Student: What are the two sequences?

Tutor: The target is precorrin-2 dehydrogenase from Cetobacterium: MESKKSFFPLFIDLTNKSCLVVGGGNIAARKIKSLVDYGARVIVIAPFILPEILELDVEIEKRDFKAGDIKDKFLVVAATNDEKLNEMIVDLCEDNNILVNNITSKVYMSARFTAHIDSDDYQIAISAKGNPRESVKLKKELIEYLKNRKD

The starting design is a 71-residue minibinder: GFDHDPEDIAEMLDQNPSEAADNFREALKDPEDRESAKALLEKVLEADDKMFDAGQKQVVQDVLDEYEASQ

Modelled complex:
């Protein structure tokens, strides 16, 4: 029986917070862009990094992750395709009270990304408690509802 | 039906690949969603690598392989 974990809902001010993303693929790129858009100081570490990441306002280190890389980070995103590496990153962050996201686990992380709507009037975060299909569906329905509301 | 477009699949994978995989597995088990889910997931595998990278495609491939093995 799968466990459904509830994450405590917060809106966090990332302005000038040091954030590390380990990974250089499409999932990493989308998370990096979101962090940059919200004012984070992003460092990206991966042996291979997609060109679109190079266009973002980030620090780049084209190499393998090392344990010391988490030092002084506010948030770490384990975004590699190596599940065991991602779990090791989580363990390191947990031992040092650093917020950590993990793209290869459902619950082995201390922070998760949500679907969200960010407009002039609203900031809405959506969690369907482990059901991305429902969160995407609800997001689309809410967008349409809010659009019609403003007539 | 599994009434989604490729952008929805990308967003689901962006939120959490493991949870998205479970959504795909559930859709493949549901007689009303099965055909459209399989078709869309196969379309993801054939899509440009800029839209879905190798890791995202591997998540989808693993789900389809599990489904085919169970038939």

Student: Where does the binder sit?

Tutor: Its first two helices and nearby loops lie against the target's Pro132, Arg133 and Val136, flanked by the target's positively charged Lys106, Arg112, Lys139 and Lys140. A later binder loop and the fourth helix reach the target's Asn26, Ile27 and Arg30. Every structure and outcome here is computed by a prediction model, and no binding has been measured.

Student: Each round mutates the best design so far. What do E19F and D53Y do to the start?

Tutor: They bring a large predicted loss. The binder's Glu19, in helix 2, forms a salt bridge with the target's Arg112, and its loop residue Asp53 hydrogen-bonds to the backbone of target Asn26. The variant has no reliable placement. Both mutations trade a negative charge for a bulky ring, which may suit this positive surface poorly.

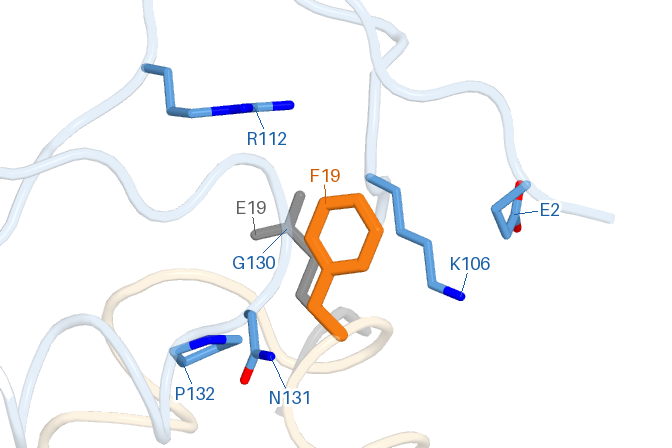
E19F near the target's Lys106, Arg112 and Pro132, with the old side chain gray, the new one orange and target residues blue. The close-ups each come from a single predicted structure, whose polar contacts are dashed; the discussion ignores those that don't recur across predictions.

Student: What about D8K, E11Y and D14Q, in helix 1?

Tutor: That variant is predicted to bind far more weakly. The three original acids pair with the target's Lys140, Lys139 and Arg30, respectively, and without them the model cannot settle on a binding position. Repulsion between binder Lys8 and target Lys140 may add to the lost attraction.

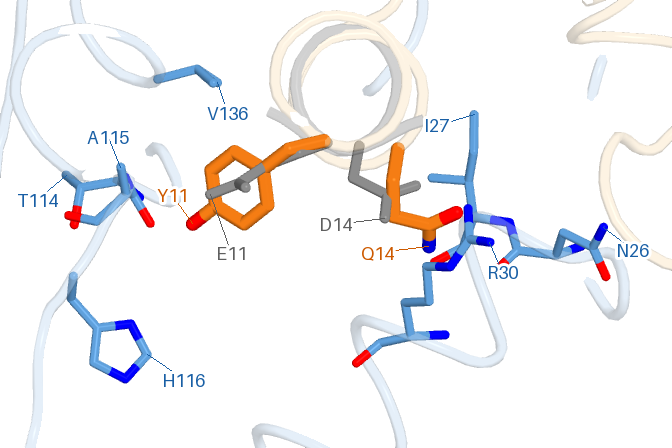
E11Y and D14Q laid onto the earlier design's pose, near target Arg30, Ala115 and Val136.

Student: And two alanines, D22A and D53A?

Tutor: The calculation strongly disfavors them. Binder Asp22 bridges to target Lys106, whereas Ala22 makes no lasting contact. Binder Ala53 rests against the target's Asn26 and Ile27, but its methyl group cannot supply the old hydrogen bond. Contacts elsewhere go too, including the hydrogen bond from binder His4 to target Arg133.

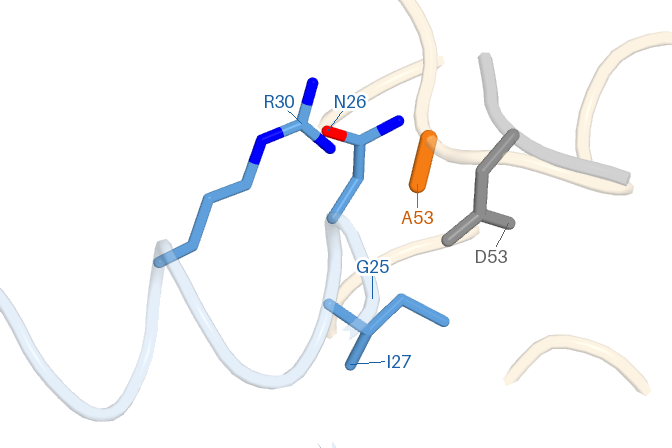
D53A beside target Asn26, Ile27 and Arg30.

Student: How do Q15Y and D33A fare?

Tutor: Predicted affinity falls sharply, and no dependable complex emerges. Binder Gln15 lies against target Pro132 and hydrogen-bonds to target Ser135, while Asp33, in the binder's helix 3, pairs with target Arg133. Tyrosine may be too large for that spot, and alanine cannot form a salt bridge. Either could be responsible.

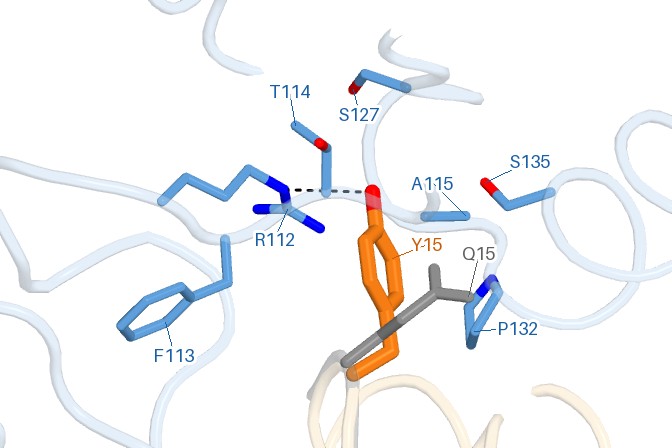
Q15Y among the target's Thr114, Ala115, Pro132 and Ser135.

Student: What comes of A10E, Q15V and M51Q?

Tutor: Predicted binding is essentially unchanged, so the start remains the best design so far. Binder Ala10 only grazes target Arg30, and Glu10 makes a salt bridge there. Binder Val15 gives up the Ser135 hydrogen bond but fits against the target's Ala115 and Pro132. At binder position 51, a backbone hydrogen bond shifts from target Arg30 to Asn26. The gains and losses may cancel.

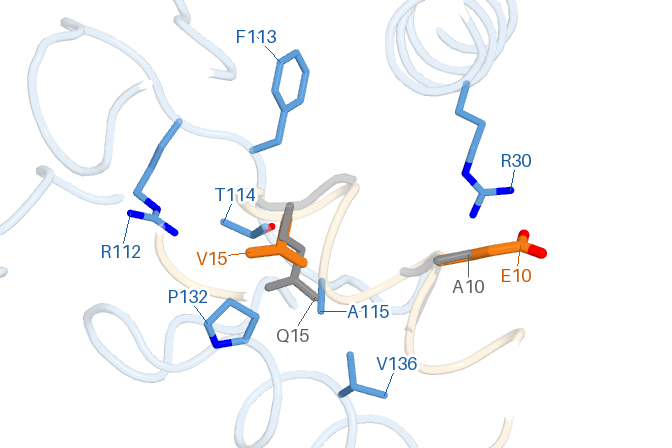
Q15V and A10E with target Arg30, Ala115 and Pro132.

Student: What happens with M12E, E19R and K50E?

Tutor: They are expected to hurt badly, and the binder's position becomes uncertain. Its Met12 lies on the target's Pro132 and Arg133, so glutamate puts a charge in place of nonpolar packing. Binder Arg19 would face its own charge in target Arg112. Binder Lys50 only brushes target Asn26, making K50E harder to interpret.

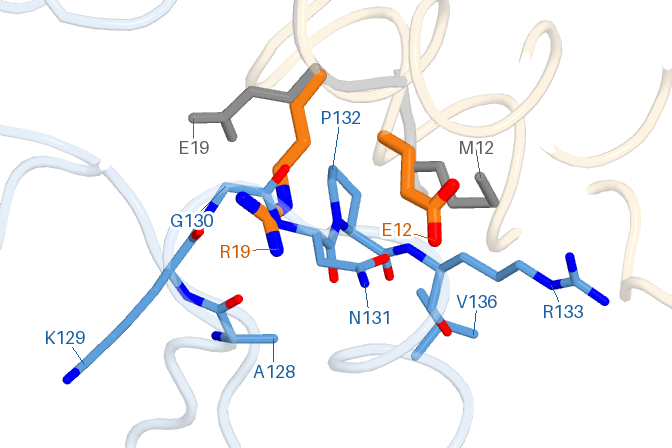
E19R and M12E laid onto the earlier design's pose, near target Gly130, Pro132 and Arg133.

Student: And D8G with E11K?

Tutor: The result is a heavy predicted loss, with no trustworthy pose. The binder's Asp8 and Glu11 both touch target Val136 while pairing with target Lys140 and Lys139. Glycine removes a side chain and tends to loosen helices, and lysine reverses a charge. Binder Asp14 is intact this time, so keeping it alone appears insufficient.

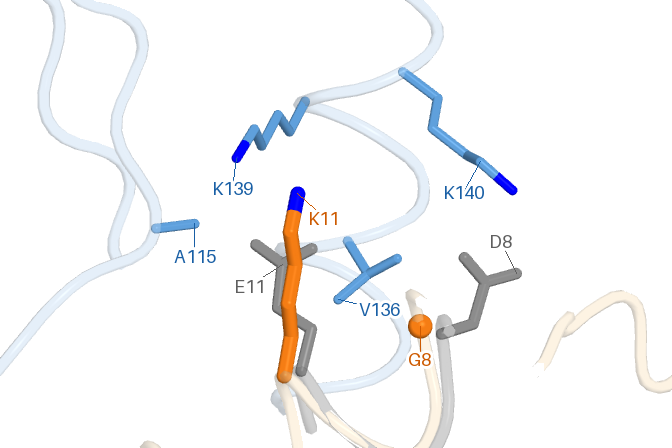
E11K and D8G laid onto the earlier design's pose, by target Val136, Lys139 and Lys140.

Student: What do H4F, P17T and S18T do?

Tutor: They give a predicted gain, and all are carried forward. In the binder's opening loop, His4 contacts only target Arg133. Phe4 drops that hydrogen bond but spreads over the target's Arg133, Val136 and Lys137. At the start of helix 2, binder Pro17 simply leans on target Ile103, whereas Thr17 hydrogen-bonds to its backbone using both side chain and main chain. Binder Thr18 keeps serine's contact with target Lys106 and adds a hydrogen bond to the backbone of target Thr104.

Student: Why might that help?

Tutor: A phenyl ring suits valine and the hydrocarbon stems of arginine and lysine. Threonine offers a hydroxyl and a backbone NH, both of which proline lacks. The three arrive together, though, so none gets individual credit.

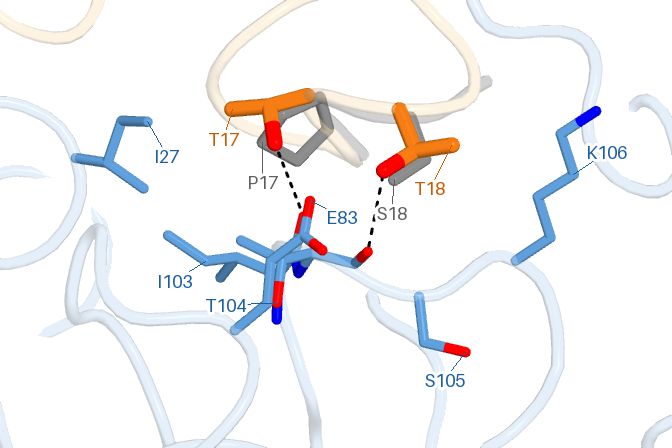
S18T and P17T alongside target Ile103, Thr104 and Lys106.

Student: On that design, what about M12L and F52L?

Tutor: Predicted affinity drops steeply, leaving no convincing placement. Binder Met12 now touches the target's Pro132, Arg133 and Val136, and branched leucine may fit there less well than flexible methionine. Binder Phe52 hardly reaches target Asn26, but could support the binder's own fold.

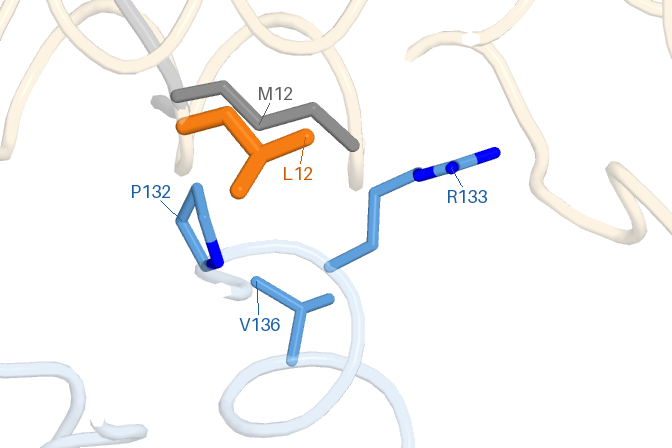
M12L next to target Pro132, Arg133 and Val136.

Student: And T17I with M51L?

Tutor: This pair is disfavored by the calculation. Binder Ile17 keeps the main-chain bond to target Ile103 and adds packing on target Ile27, but loses the hydroxyl's hydrogen bond. Binder Leu51 keeps a backbone bond to target Arg30, while positions 50 and 51 both lose theirs to target Asn26. The added packing seemingly fails to repay the polar losses.

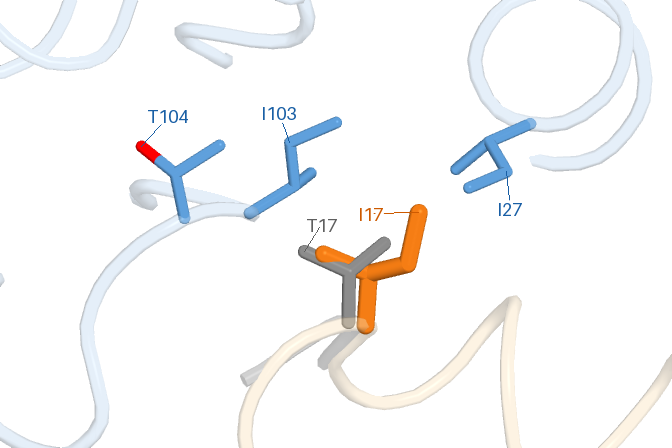
T17I with the target's Ile27, Ile103 and Thr104.

Student: How does the model treat F4Y, D8Y and D14Q?

Tutor: It predicts much weaker binding and finds no firm pose. Binder Tyr4 adds a hydroxyl to the ring lying on target Val136, and the other mutations remove salt bridges to the target's Lys140 and Arg30. Every replacement of binder Asp8 so far accompanies a large predicted loss, though never as a lone mutation.

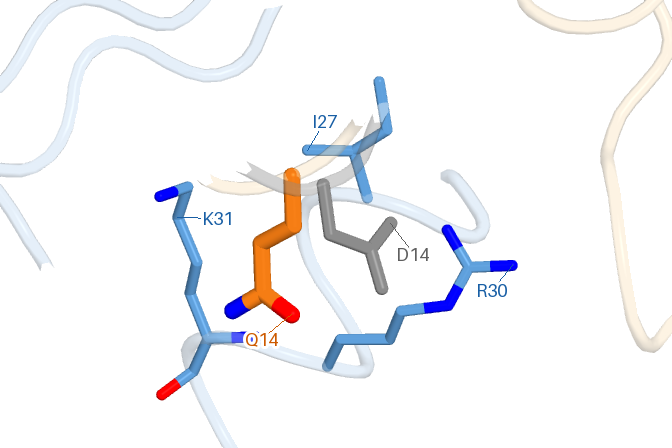
D14Q near target Ile27, Arg30 and Lys31.

Student: What about M12F and M51D?

Tutor: A large predicted loss follows, with the binding position unresolved. A rigid ring at binder position 12 may crowd the target's Pro132, Arg133 and Val136. Binder Met51 bonds to the target's Asn26 and Arg30 through backbone hydrogen bonds, so its contacts say little about aspartate's effect.

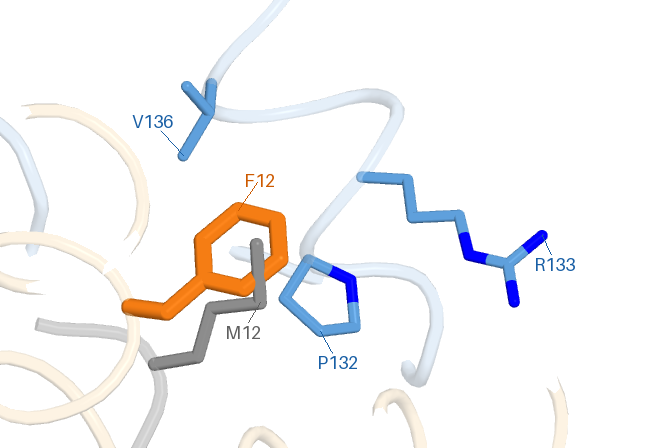
M12F against target Pro132, Arg133 and Val136.

Student: What is the outcome of D49E and Q56E?

Tutor: They are favored by the calculation and join the best design so far. Binder Gln56, in helix 4, just rests on target Ile27. Glu56 keeps that contact, hydrogen-bonds to target Asn26 and forms a salt bridge with target Arg30. Binder residue 49 only skims Asn26 in either form. The contacts point toward Glu56, whose charge complements the arginine, but it is not tested alone.

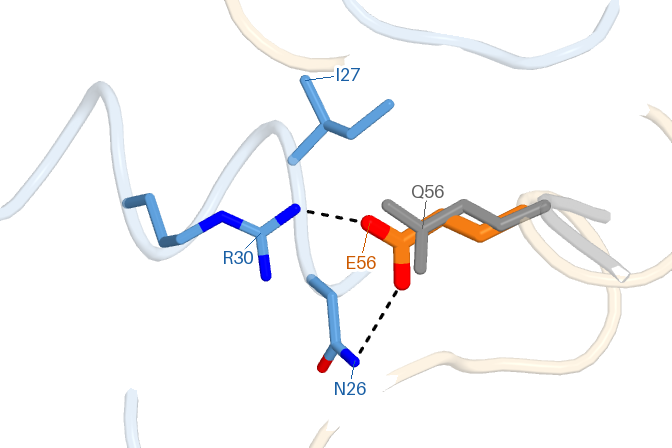
Q56E beside target Asn26, Ile27 and Arg30.

Student: And D14Y with Q15L?

Tutor: This version is predicted to bind more tightly, and both mutations are kept. Binder Tyr14 gives up aspartate's salt bridge with target Arg30 and lies across the target's Arg30, Lys31 and Phe113, retaining the backbone bond to Lys31. Binder Leu15 loses the hydrogen bond to target Ser135 but adds Ala115 to its packing on target Thr114 and Pro132. Binder Glu56 also loses its bridge to Arg30, so broader nonpolar contact appears to outweigh several polar interactions here.

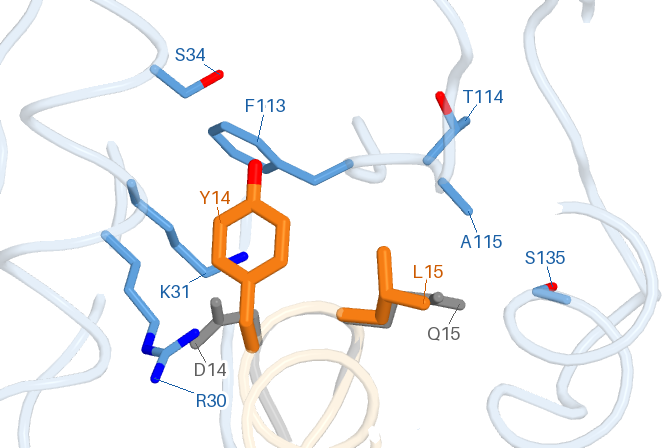
Q15L and D14Y among target Arg30, Lys31, Phe113, Thr114 and Ala115.

Student: What follows from E11D, N16T and A27W?

Tutor: Predicted affinity falls a long way. Binder Asp11 pairs with target Arg30, abandoning glutamate's contacts with the target's Lys139 and Val136. Binder Thr16 loses asparagine's hydrogen bond to the backbone of target Ser105. Binder Trp27 packs against target Arg133, which alanine scarcely reaches, but the binder's Phe2, Phe4 and Tyr14 each lose a contact. The interface seems to shift, and its new contacts do not compensate.

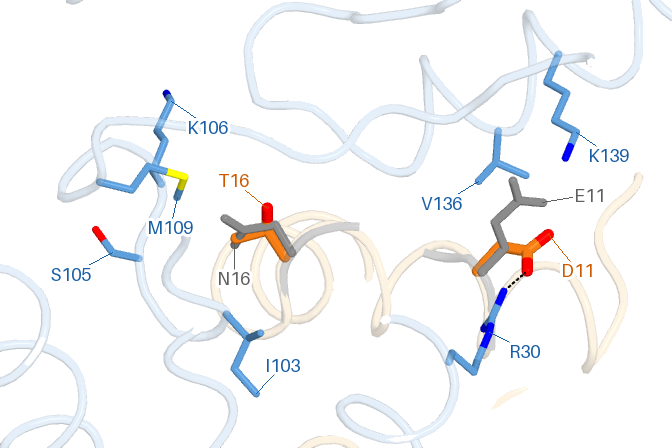
N16T and E11D with target Arg30, Ser105, Val136 and Lys139.

Student: And L13V, L15W and D53E?

Tutor: They are expected to hurt greatly, and the model cannot place the binder with confidence. Tryptophan may overfill the space binder Leu15 occupies by the target's Thr114, Ala115 and Pro132. The longer binder Glu53 could miss aspartate's hydrogen bond to target Asn26. Binder Leu13 has only a glancing contact with target Ile27, which explains little.

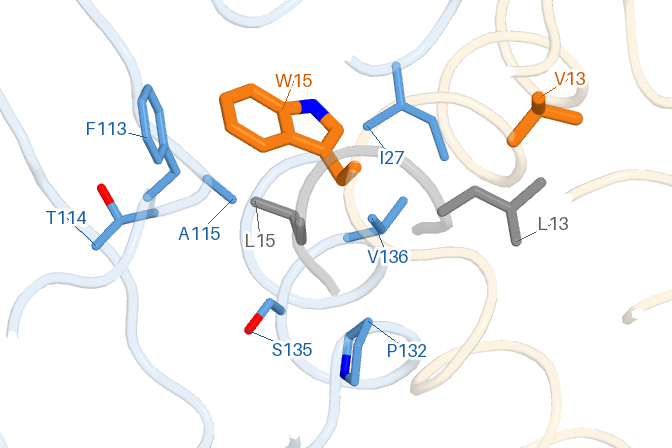
L15W and L13V laid onto the earlier design's pose, near target Ile27, Thr114, Ala115 and Pro132.

Student: What about F2V, N23Y and F52Y?

Tutor: The calculation heavily disfavors the set. Binder Val2 loses phenylalanine's contact with target Arg133. Binder Asn23 hydrogen-bonds to target Asn131 and the backbone of Arg133, whereas Tyr23 engages only Arg133. Binder residue 52 stays peripheral. The binder's Phe4 and Met12 also slip off target Val136, suggesting that the neighboring packing is disturbed.

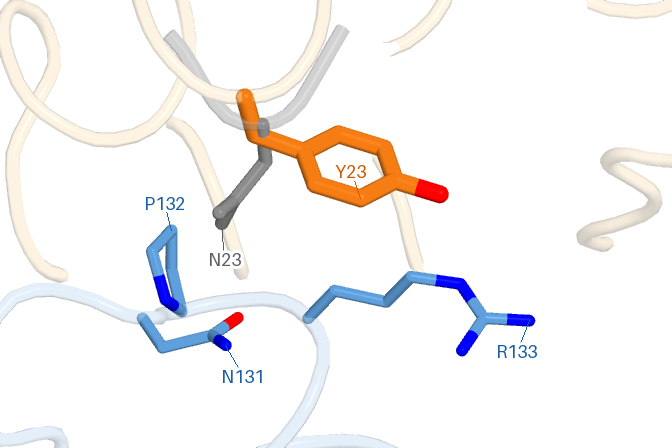
N23Y beside target Asn131, Pro132 and Arg133.

Student: Which design is best overall?

Tutor: The one carrying H4F, D14Y, Q15L, P17T, S18T, D49E and Q56E. It has a confidently modelled interface and is predicted to bind far more tightly than the start: GFDFDPEDIAEMLYLNTTEAADNFREALKDPEDRESAKALLEKVLEADEKMFDAGEKQVVQDVLDEYEASQ

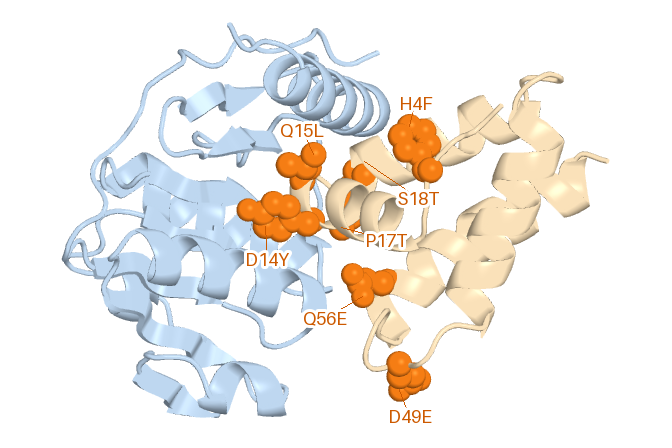
The final complex, with the target pale blue, the binder pale orange and side chains that differ from the start as orange spheres.

Student: So what does this target want from a binder?

Tutor: The predictions favor nonpolar packing surrounded by well-placed acids. The binder's Phe2, Phe4 and Met12 cover the target patch around Arg133 and Val136, Leu15 fits by target Ala115 and Pro132, and Tyr14 reaches target Phe113. Around them, the binder's Asp8, Glu11, Glu19, Asp22 and Asp33 meet the target's Lys140, Lys139, Arg112, Lys106 and Arg133, respectively.

Small polar side chains are favored where target backbone is available: the binder's Asn16, Thr17 and Thr18 along target residues 103 to 105, Asn23 at target Arg133, and Asp53 at target Asn26, with binder Glu56 bonding nearby.

Student: And what should I avoid?

Tutor: The predictions argue against removing or reversing those five acids, replacing binder Met12 or Asp53, and putting large rings at binder positions 15, 19 or 23. Since the mutations always come in groups, each warning is an inference. Even so, the pattern favors keeping the charge pairs on the target's lysines, Arg112 and Arg133, while allowing the one at Arg30 to give way to broader packing.